User: The target is a DUF952 domain protein from Agaricomycetes.

Target sequence: MTDSNIPIPRFVYKIVPSQPPSPLPYSLPLSALDAQDGFIHLSDASQVAKTADLFFADCEKVWLLQLDTEVVKIEGGYFVWAENLPGCVHLYGKEKDTWDGARLGEATIRDIKECTRRLGTENWVDNMRKQAEQGWLVDQCRSKASASVSRQ

Starting binder: QDREEAFNLFKLAVYYVLEFGSFGYYSNRDQLLDSLIRQIRRRLDNKIDEEEAEEFKKEAIRLMERHKKTTDKKEKDDIKDELLDLGRAFI

Predicted starting complex, target first:
Amino acid sequence: MTDSNIPIPRFVYKIVPSQPPSPLPYSLPLSALDAQDGFIHLSDASQVAKTADLFFADCEKVWLLQLDTEVVKIEGGYFVWAENLPGCVHLYGKEKDTWDGARLGEATIRDIKECTRRLGTENWVDNMRKQAEQGWLVDQCRSKASASVSRQ
Amino acid sequence: QDREEAFNLFKLAVYYVLEFGSFGYYSNRDQLLDSLIRQIRRRLDNKIDEEEAEEFKKEAIRLMERHKKTTDKKEKDDIKDELLDLGRAFI
């Protein structure tokens, strides 16, 4: 469970089921889920694979969009932890009911990782563990590596 | 462990459905629940047979419909707790 006192991590992640355009546009279209809810659904490094397993179980490929939360905040976006959803982060525009500053695009996406797995043999949690071990998925616990030598 | 992961997936799905009225990237509740149950069964080495899984799905749907139909916050919270208890018993 994520406590509201825990700061929003430097990097948060969006899962998309289709390869993003290259080069990235100023702003990617909102997903139907995000448009319906009025905010962009994101995950921290600890939650992203579970979200992928829940909602992208039938995909052989997904793409992780790594967002730099400091860049997004400069543009006016506002991040909050989702209530009762550990590791889930919501991105709102500068003001309620607007999208100002809440965009995924060339300036706000720091990196993109394609994750490929074989259906039926590997869960996304297992697949994405490699990305965490290699340091691409960055969480706050990694900034305290001396305290996390024996990770669960 | 595998049981803990299975329950966490169920809990995540319950909160998405109840808190947002949303099935994530699935088109409808049945697709979400079918995927979820498949993943739970696989993590538990298919110890749960198809009959048990269908009963679980039916009860989950019943509770989700009750939650959707009520406007009382106390009752909504109670139903949410019933859903989590269902998951603990099933998984």
């Amino acid at each position: 469970m994520t406590d509201s006192n825990i700061p929003i991590p430097r990097f948060v992640y969006k899962i998309v089921p289709s390869q993003p355009p290259s080069p990235l546009p100023y702003s990617l279209p909102l997903s139907a889920l995000d448009a319906q809810d009025g905010f962009i659904h994101l995950s921290d490094a600890s939650q992203v694979a579970k979200t992928a397993d829940l909602f992208f179980a039938d995909c052989e490929k997904v793409w992780l969009l790594q967002l730099d939360t400091e860049v997004v905040k400069i543009e006016g976006g506002y991040f909050v932890w989702a209530e009762n959803l550990p590791g889930c982060v919501h991105l709102y525009g500068k003001e309620k009911d607007t999208w100002d500053g809440a965009r995924l695009g060339e300036a706000t996406i720091r990196d993109i990782k394609e994750c490929t797995r074989r259906l039926g043999t590997e869960n996304w949690v297992d697949n994405m563990r490699k990305q965490a071990e290699q340091g691409w998925l960055v969480d706050q616990c990694r900034s305290k590596a001396s305290a996390s030598v024996s990770r669960q | 462990q595998d049981r803990e992961e299975a329950f966490n997936l169920f809990k995540l799905a319950v909160y998405y459905v109840l808190e947002f009225g949303s099935f994530g990237y699935y088109s409808n509740r049945d697709q979400l629940l079918d995927s979820l149950i498949r993943q739970i069964r696989r993590r538990l080495d298919n110890k749960i047979d198809e009959e048990e899984a269908e009963e679980f799905k039916k009860e989950a749907i019943r509770l989700m419909e009750r939650h959707k139909k009520t406007t009382d916050k106390k009752e909504k919270d109670d139903i949410k707790d019933e859903l989590l208890d269902l998951g603990r018993a099933f998984i």

All structures and binding changes here are computed predictions, not measurements.

The first design is S22I, in a binder loop where serine only grazes target L33. Would it strengthen the binder's grip?

Advisor: No, it weakens the predicted grip, so the starting binder remains the parent. The mutant cannot be placed reliably on the target, leaving no new contacts to explain the loss. A branched, nonpolar side chain may fit this spot poorly.

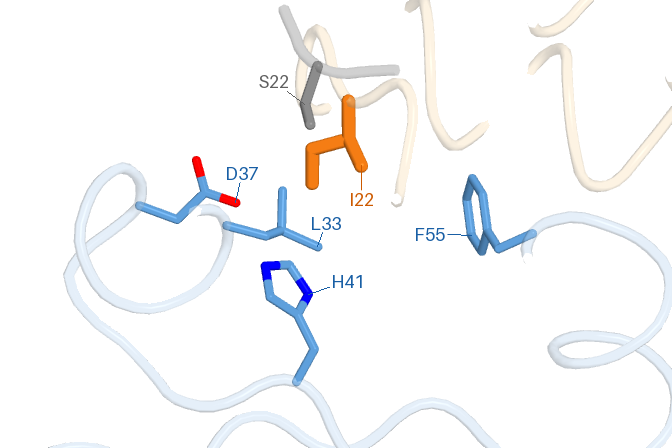
S22I beside target L33, D37, H41 and F55, with the old side chain gray, the new one orange and target residues blue. Here and below, any dashes link polar atoms that lie close in one sampled model; some don't hold up in repeat predictions, and the text doesn't count them.

User: In binder helix 2, R43 forms a salt bridge with target D53 and touches N123. True or false: R43Y would favor binding.

Advisor: True. Predicted binding improves greatly, and this becomes the parent. Y43 both rests against target D53 and hydrogen-bonds to it. Elsewhere, binder E5 gains a salt bridge to target K50, binder L9 meets that same lysine, and binder K11 hydrogen-bonds to the backbone of target N84. Binder L9 and A13 ease away from target L54. Tyrosine may help by offering a flat surface along with a polar tip, letting helix 1 settle differently.

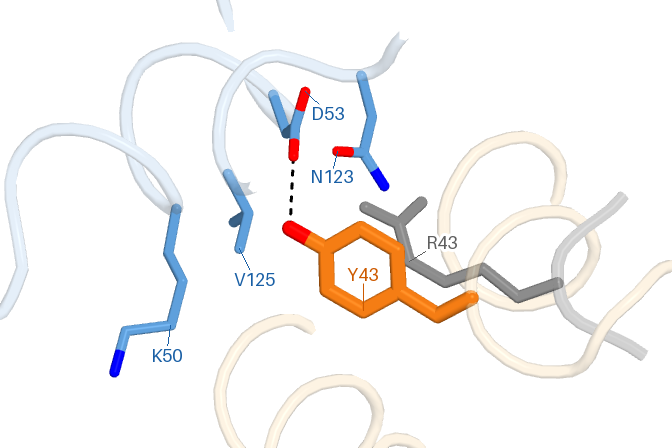
R43Y with target K50, D53, N123 and V125.

User: Binder A13 lightly brushes target L54, and binder Q39 lies against target D53. Characterise the binding outcome of A13V/Q39K.

Advisor: Severely impaired binding is predicted, and the parent stays. No dependable bound arrangement emerges. Valine could crowd the interface, or lysine could fit badly despite the nearby negative charge, but their effects cannot be separated.

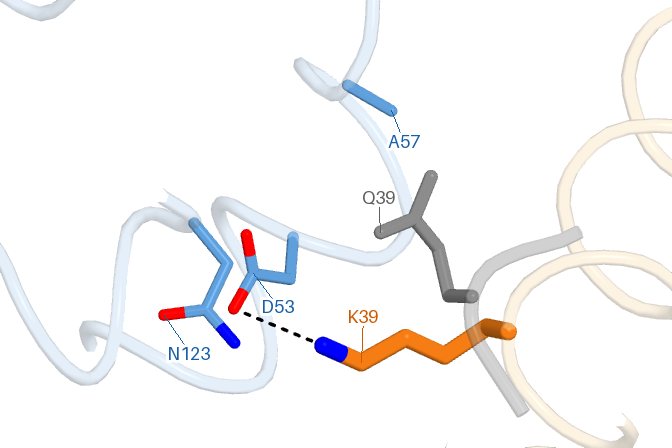
Q39K with target D53, A57 and N123.

User: Binder L12, in helix 1, nestles among target T51, L54, F55 and L85. What would you expect L12M to do to binding, if anything?

Advisor: Probably weaken it, according to the prediction, so leucine stays. M12 keeps the other partners but loses target L85, as does binder F20. Leucine's forked end seems to fill this largely hydrophobic patch better than the slender, flexible methionine.

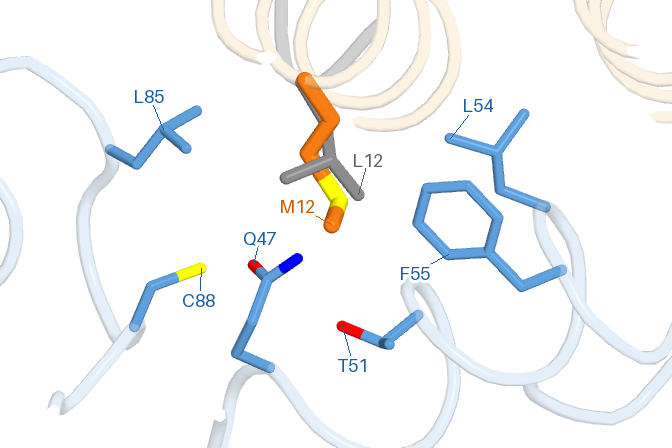
L12M with target Q47, T51, L54, F55, L85 and C88.

User: Binder E5, early in helix 1, lies along target K50 and forms a salt bridge with it. How does E5Y look for binding?

Advisor: Poor; modelled binding deteriorates, and the parent is kept. Y5 touches target K50 and V125 and hydrogen-bonds to D53, and other helix 1 contacts appear. However, the salt bridge goes, along with the hydrogen bonds from binder K11 and Y16 to target N84 and H41, and binder L12's contact with target F55. The new contacts apparently do not make up for those lost.

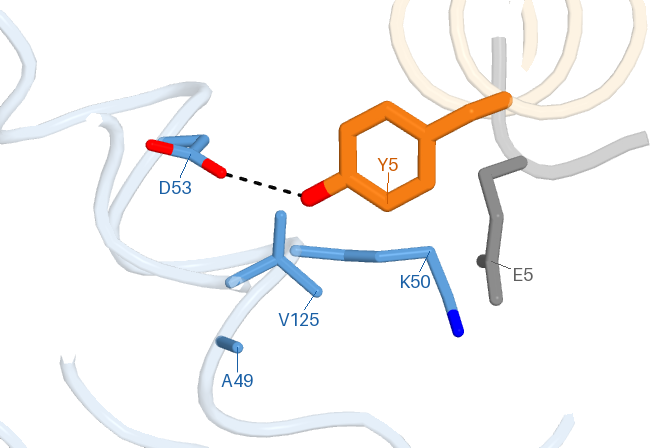
E5Y with target A49, K50, D53 and V125.

User: Binder F20 touches target L85 and H90, binder loop residue Y25 meets target L33, F55 and F56, and binder Y43 hydrogen-bonds to target D53. Would F20M/Y25P/Y43H strengthen the grip?

Advisor: No, the computed grip is far weaker, and the design is dropped. Its position on the target is uncertain. Replacing three large aromatic side chains together may remove too much contact surface, though no single mutation can be blamed.

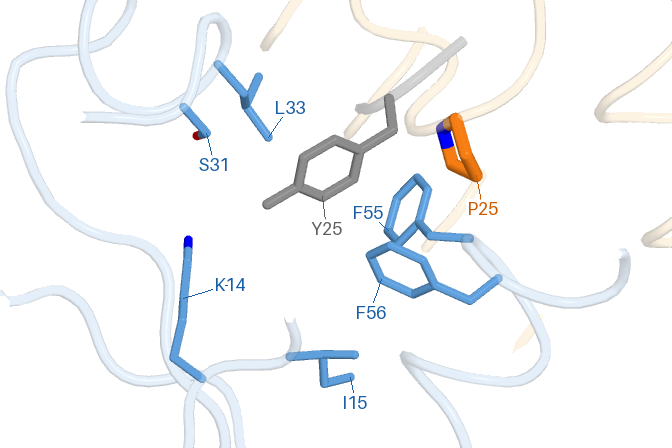
Y25P with target K14, I15, S31, L33, F55 and F56.

User: Binder Y16, in helix 1, sits against target H41 and F55 and hydrogen-bonds to the histidine. True or false: Y16T would favor binding over the parent.

Advisor: True, in the prediction, and Y16T is carried forward. T16 still reaches target F55 but gives up H41. Binder F20 also loses target L85, and binder Y25 loses target F55. Since contacts only disappear, they do not explain the gain. Perhaps the smaller side chain relieves crowding.

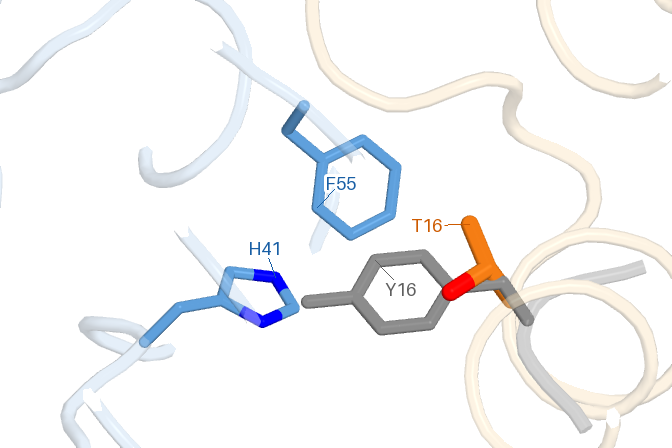
Y16T with target H41 and F55.

User: Binder Y15 leans on target N84 and L85, while binder S22 skims target L33, Q36 and D37. Characterise the outcome of Y15E/S22H.

Advisor: Improved predicted binding, making this the new parent. E15 retains target L85, while H22 rests against target L33 and D37 and hydrogen-bonds to the aspartate. Binder Y43 also picks up target K50. Histidine plausibly supplies the reach that serine lacks and the polarity that isoleucine lacks, but either mutation could account for the gain.

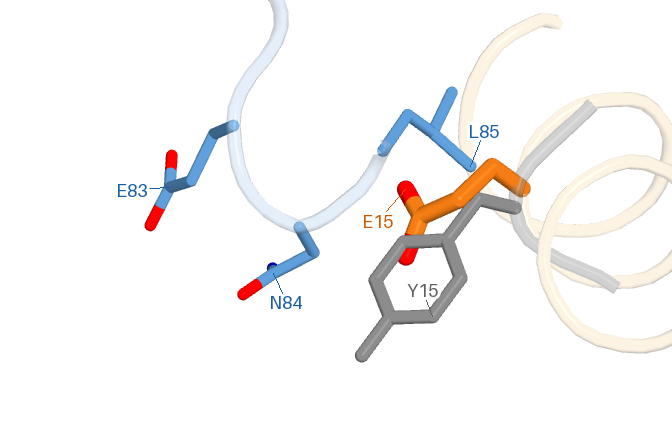
Y15E with target E83, N84 and L85.

User: Binder H22 now touches target L33 and hydrogen-bonds to D37. What would you expect H22Y to do to binding strength?

Advisor: I would expect it to weaken binding sharply, so histidine stays. The prediction settles on no clear docking. Tyrosine may be too long to make the same hydrogen bond. Together with S22I, this suggests a site that prefers a polar side chain of modest size.

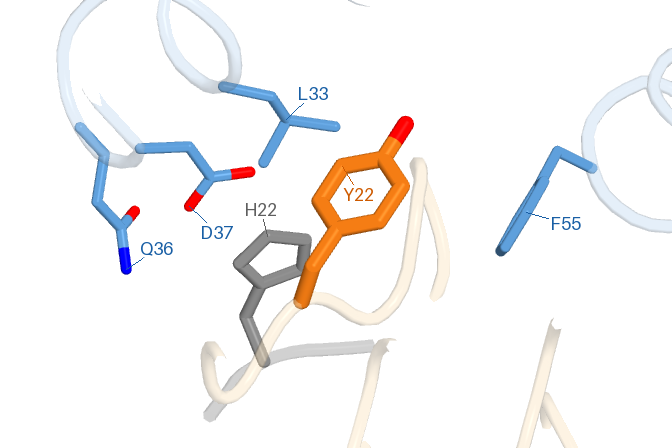
H22Y laid onto the parent's pose, with target L33, Q36, D37 and F55.

User: Binder N8, in helix 1, hydrogen-bonds to target Q47 and touches K50. How does N8F look?

Advisor: Unremarkable, with predicted binding about the same, so the parent keeps N8. F8 spreads across target Q47, K50, L85 and P86, but the hydrogen bond is gone and binder Y43 loses target K50. The added surface may roughly cancel those losses.

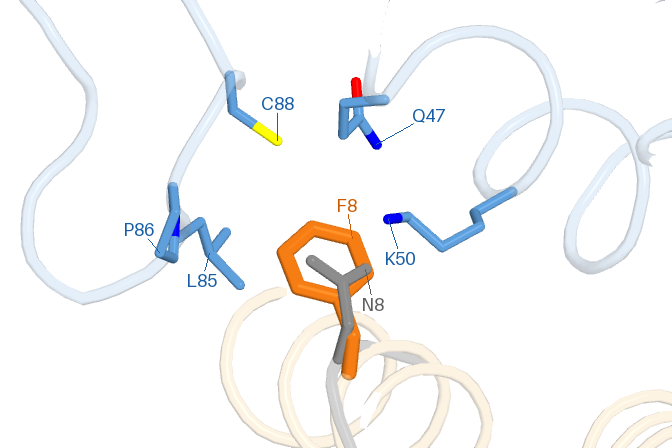
N8F with target Q47, K50, L85, P86 and C88.

User: In helix 2, binder L36 contacts target L54. Binder Y43 touches target K50, D53 and V125, with its hydrogen bond to D53. Would L36F/Y43K strengthen the grip?

Advisor: No, the predicted grip weakens greatly, and neither mutation is kept. There is no trustworthy complex to inspect. Lysine brings back a flexible positive side chain where arginine fares much worse than tyrosine, so losing the ring is a plausible cause. Crowding by F36 could also contribute.

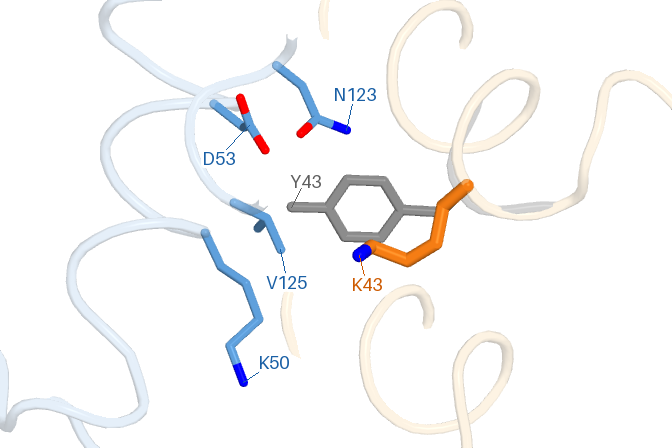
Y43K laid onto the parent's pose, with target K50, D53, N123 and V125.

User: Binder K11 touches target N84 and hydrogen-bonds to its backbone, and binder Y25 lies against target L33 and F56. True or false: K11M/Y25P would favor binding.

Advisor: True; computed binding improves, and both mutations join the parent. M11 makes only glancing contact with target N84 and L85, while P25 sits against target F55. Proline might stiffen the loop while presenting a compact nonpolar surface, though its contribution is not isolated. Y25P also appears in the much weaker F20M/Y25P/Y43H design, so a poor combination need not rule out each of its members.

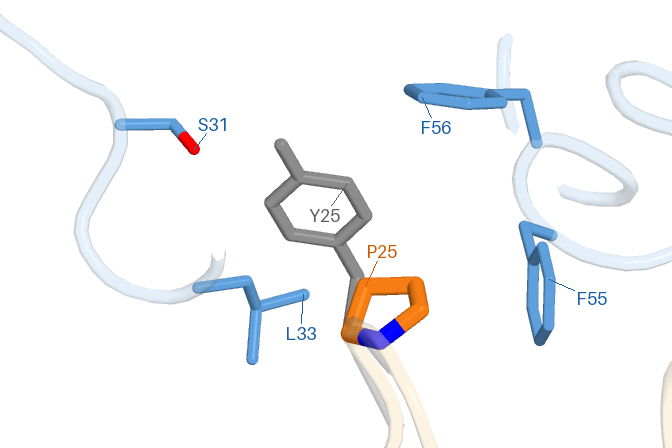
Y25P with target S31, L33, F55 and F56.

User: Binder E5 pairs with target K50, binder E15 touches target L85, and binder L32 in helix 2 meets target L54 and F55. Characterise the outcome of E5K/E15N/L32K.

Advisor: Impaired binding in the prediction, so the parent stands. The binder docks differently: K5 meets target I74, N15 meets target A145, and K32 lies against target R110, hydrogen-bonding to the backbone there and at I109. Putting one positive charge opposite target K50 and another on a hydrophobic patch probably makes the original site less favorable.

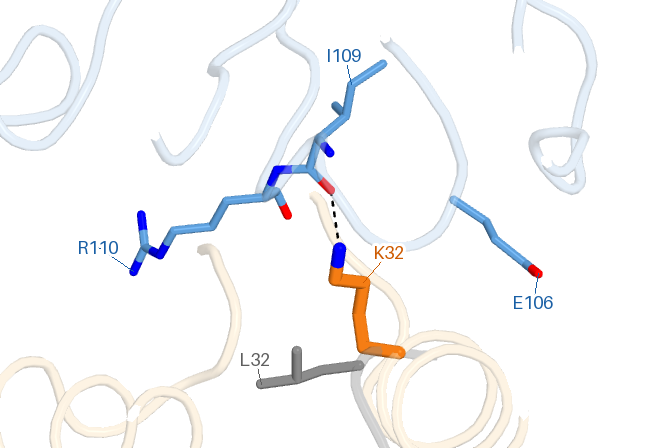
L32K with the old binder laid onto the new pose, beside target E106, I109 and R110.

User: Binder Q1 has no lasting target contact, binder E5 forms its salt bridge with target K50, and binder F20 touches target F39, H41 and H90. What would you expect from Q1S/E5D/F20L?

Advisor: Probably stronger binding, as modelled, and this becomes the parent. S1 likewise finds no steady partner, D5 preserves the salt bridge, and L20 lies against target D37 and F39. The shorter acid or the smaller hydrophobic side chain may fit more comfortably, but the credit cannot be divided.

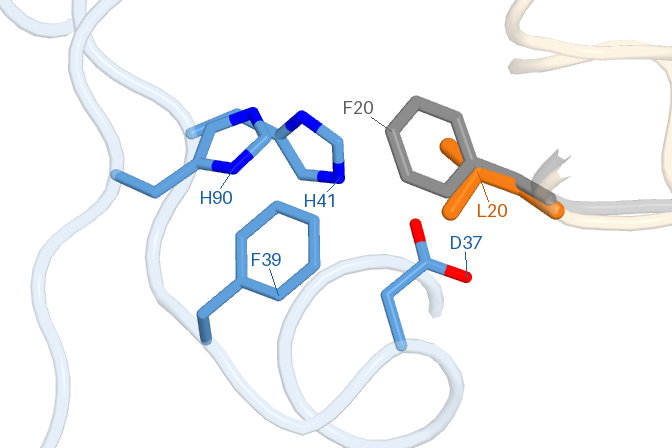
F20L with target D37, F39, H41 and H90.

User: Binder L20 contacts target D37 and F39, while binder K80, in helix 4, scarcely reaches target N84. How does L20S/K80Q look?

Advisor: Poor; predicted binding declines, and the parent is retained. S20 loses target F39 and only brushes D37, while Q80 remains marginal beside target N84. Lost nonpolar contact at position 20 seems the likelier cause, although removing the lysine's charge could matter too.

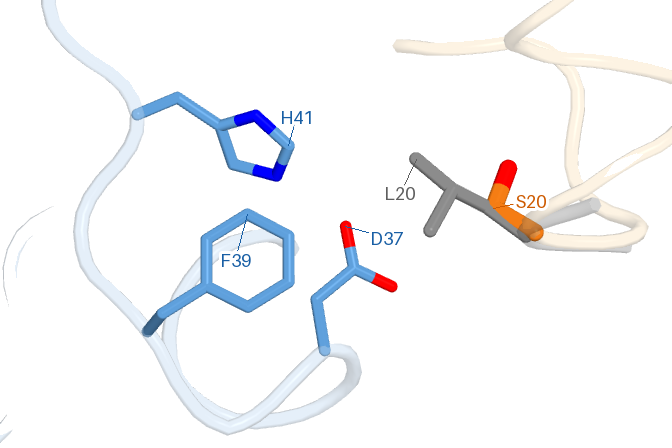
L20S with target D37, F39 and H41.

User: Binder M11, in helix 1, just grazes target N84 and L85. Would M11R strengthen the grip?

Advisor: No, predicted binding stays roughly where it is, and M11 remains. R11 rests against target L85 with no new salt bridge or hydrogen bond. This position seems peripheral enough to accept a long side chain, charged or neutral.

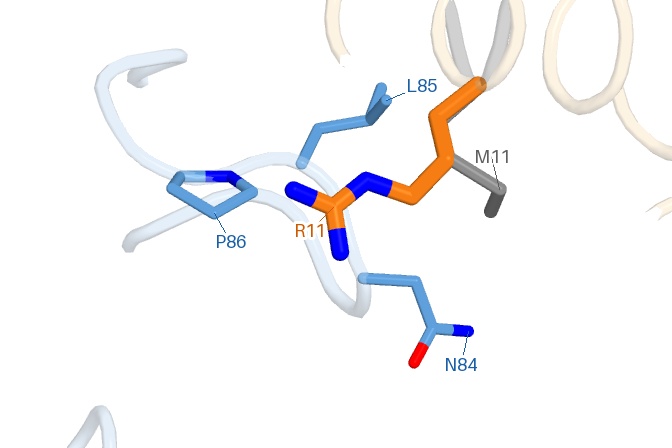
M11R with target N84, L85 and P86.

User: Which design comes out best overall?

Advisor: The one carrying Q1S/E5D/K11M/Y15E/Y16T/F20L/S22H/Y25P/R43Y. It is predicted to bind far better than the starting binder, and its interface is modelled with confidence.

Its sequence: SDREDAFNLFMLAVETVLELGHFGPYSNRDQLLDSLIRQIRRYLDNKIDEEEAEEFKKEAIRLMERHKKTTDKKEKDDIKDELLDLGRAFI

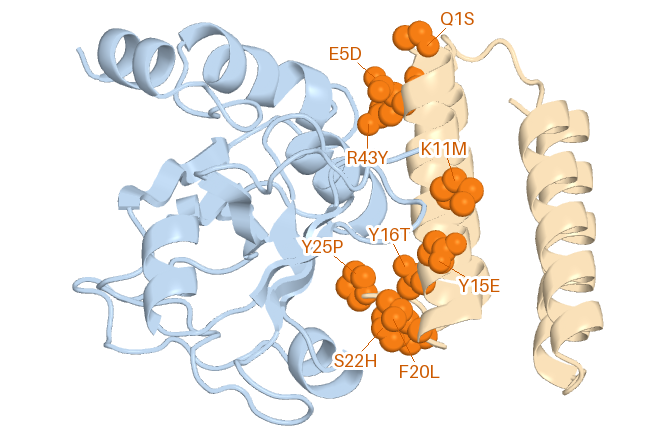
The whole final complex, with the target pale blue, the binder pale orange and side chains that differ from the start as orange spheres.

User: What does this target want from a binder?

Advisor: The predictions favor a mostly nonpolar cover over target L54 and F55, supplied by binder L12, T16, P25, Y26, L32 and L36. Leucine is preferred to methionine at position 12, and threonine to tyrosine at 16. Binder Y26 and S35 also hydrogen-bond to the backbone of target L54, though neither is varied here.

Beside that patch, the clearest preference is for tyrosine at binder position 43, facing target D53. The favored designs also have an acid at 5 for target K50, histidine at 22 for target D37, and a hydrophobic residue such as leucine at 20 for target F39, although much of that evidence comes from combined mutations. Binder positions 8 and 11 appear more tolerant.

The predictions argue against isoleucine or tyrosine at binder position 22 and tyrosine at 5. With less certainty about the individual mutations, they also disfavor lysine at 5 or 32, serine at 20, the A13V/Q39K pair, and combinations that give up Y43.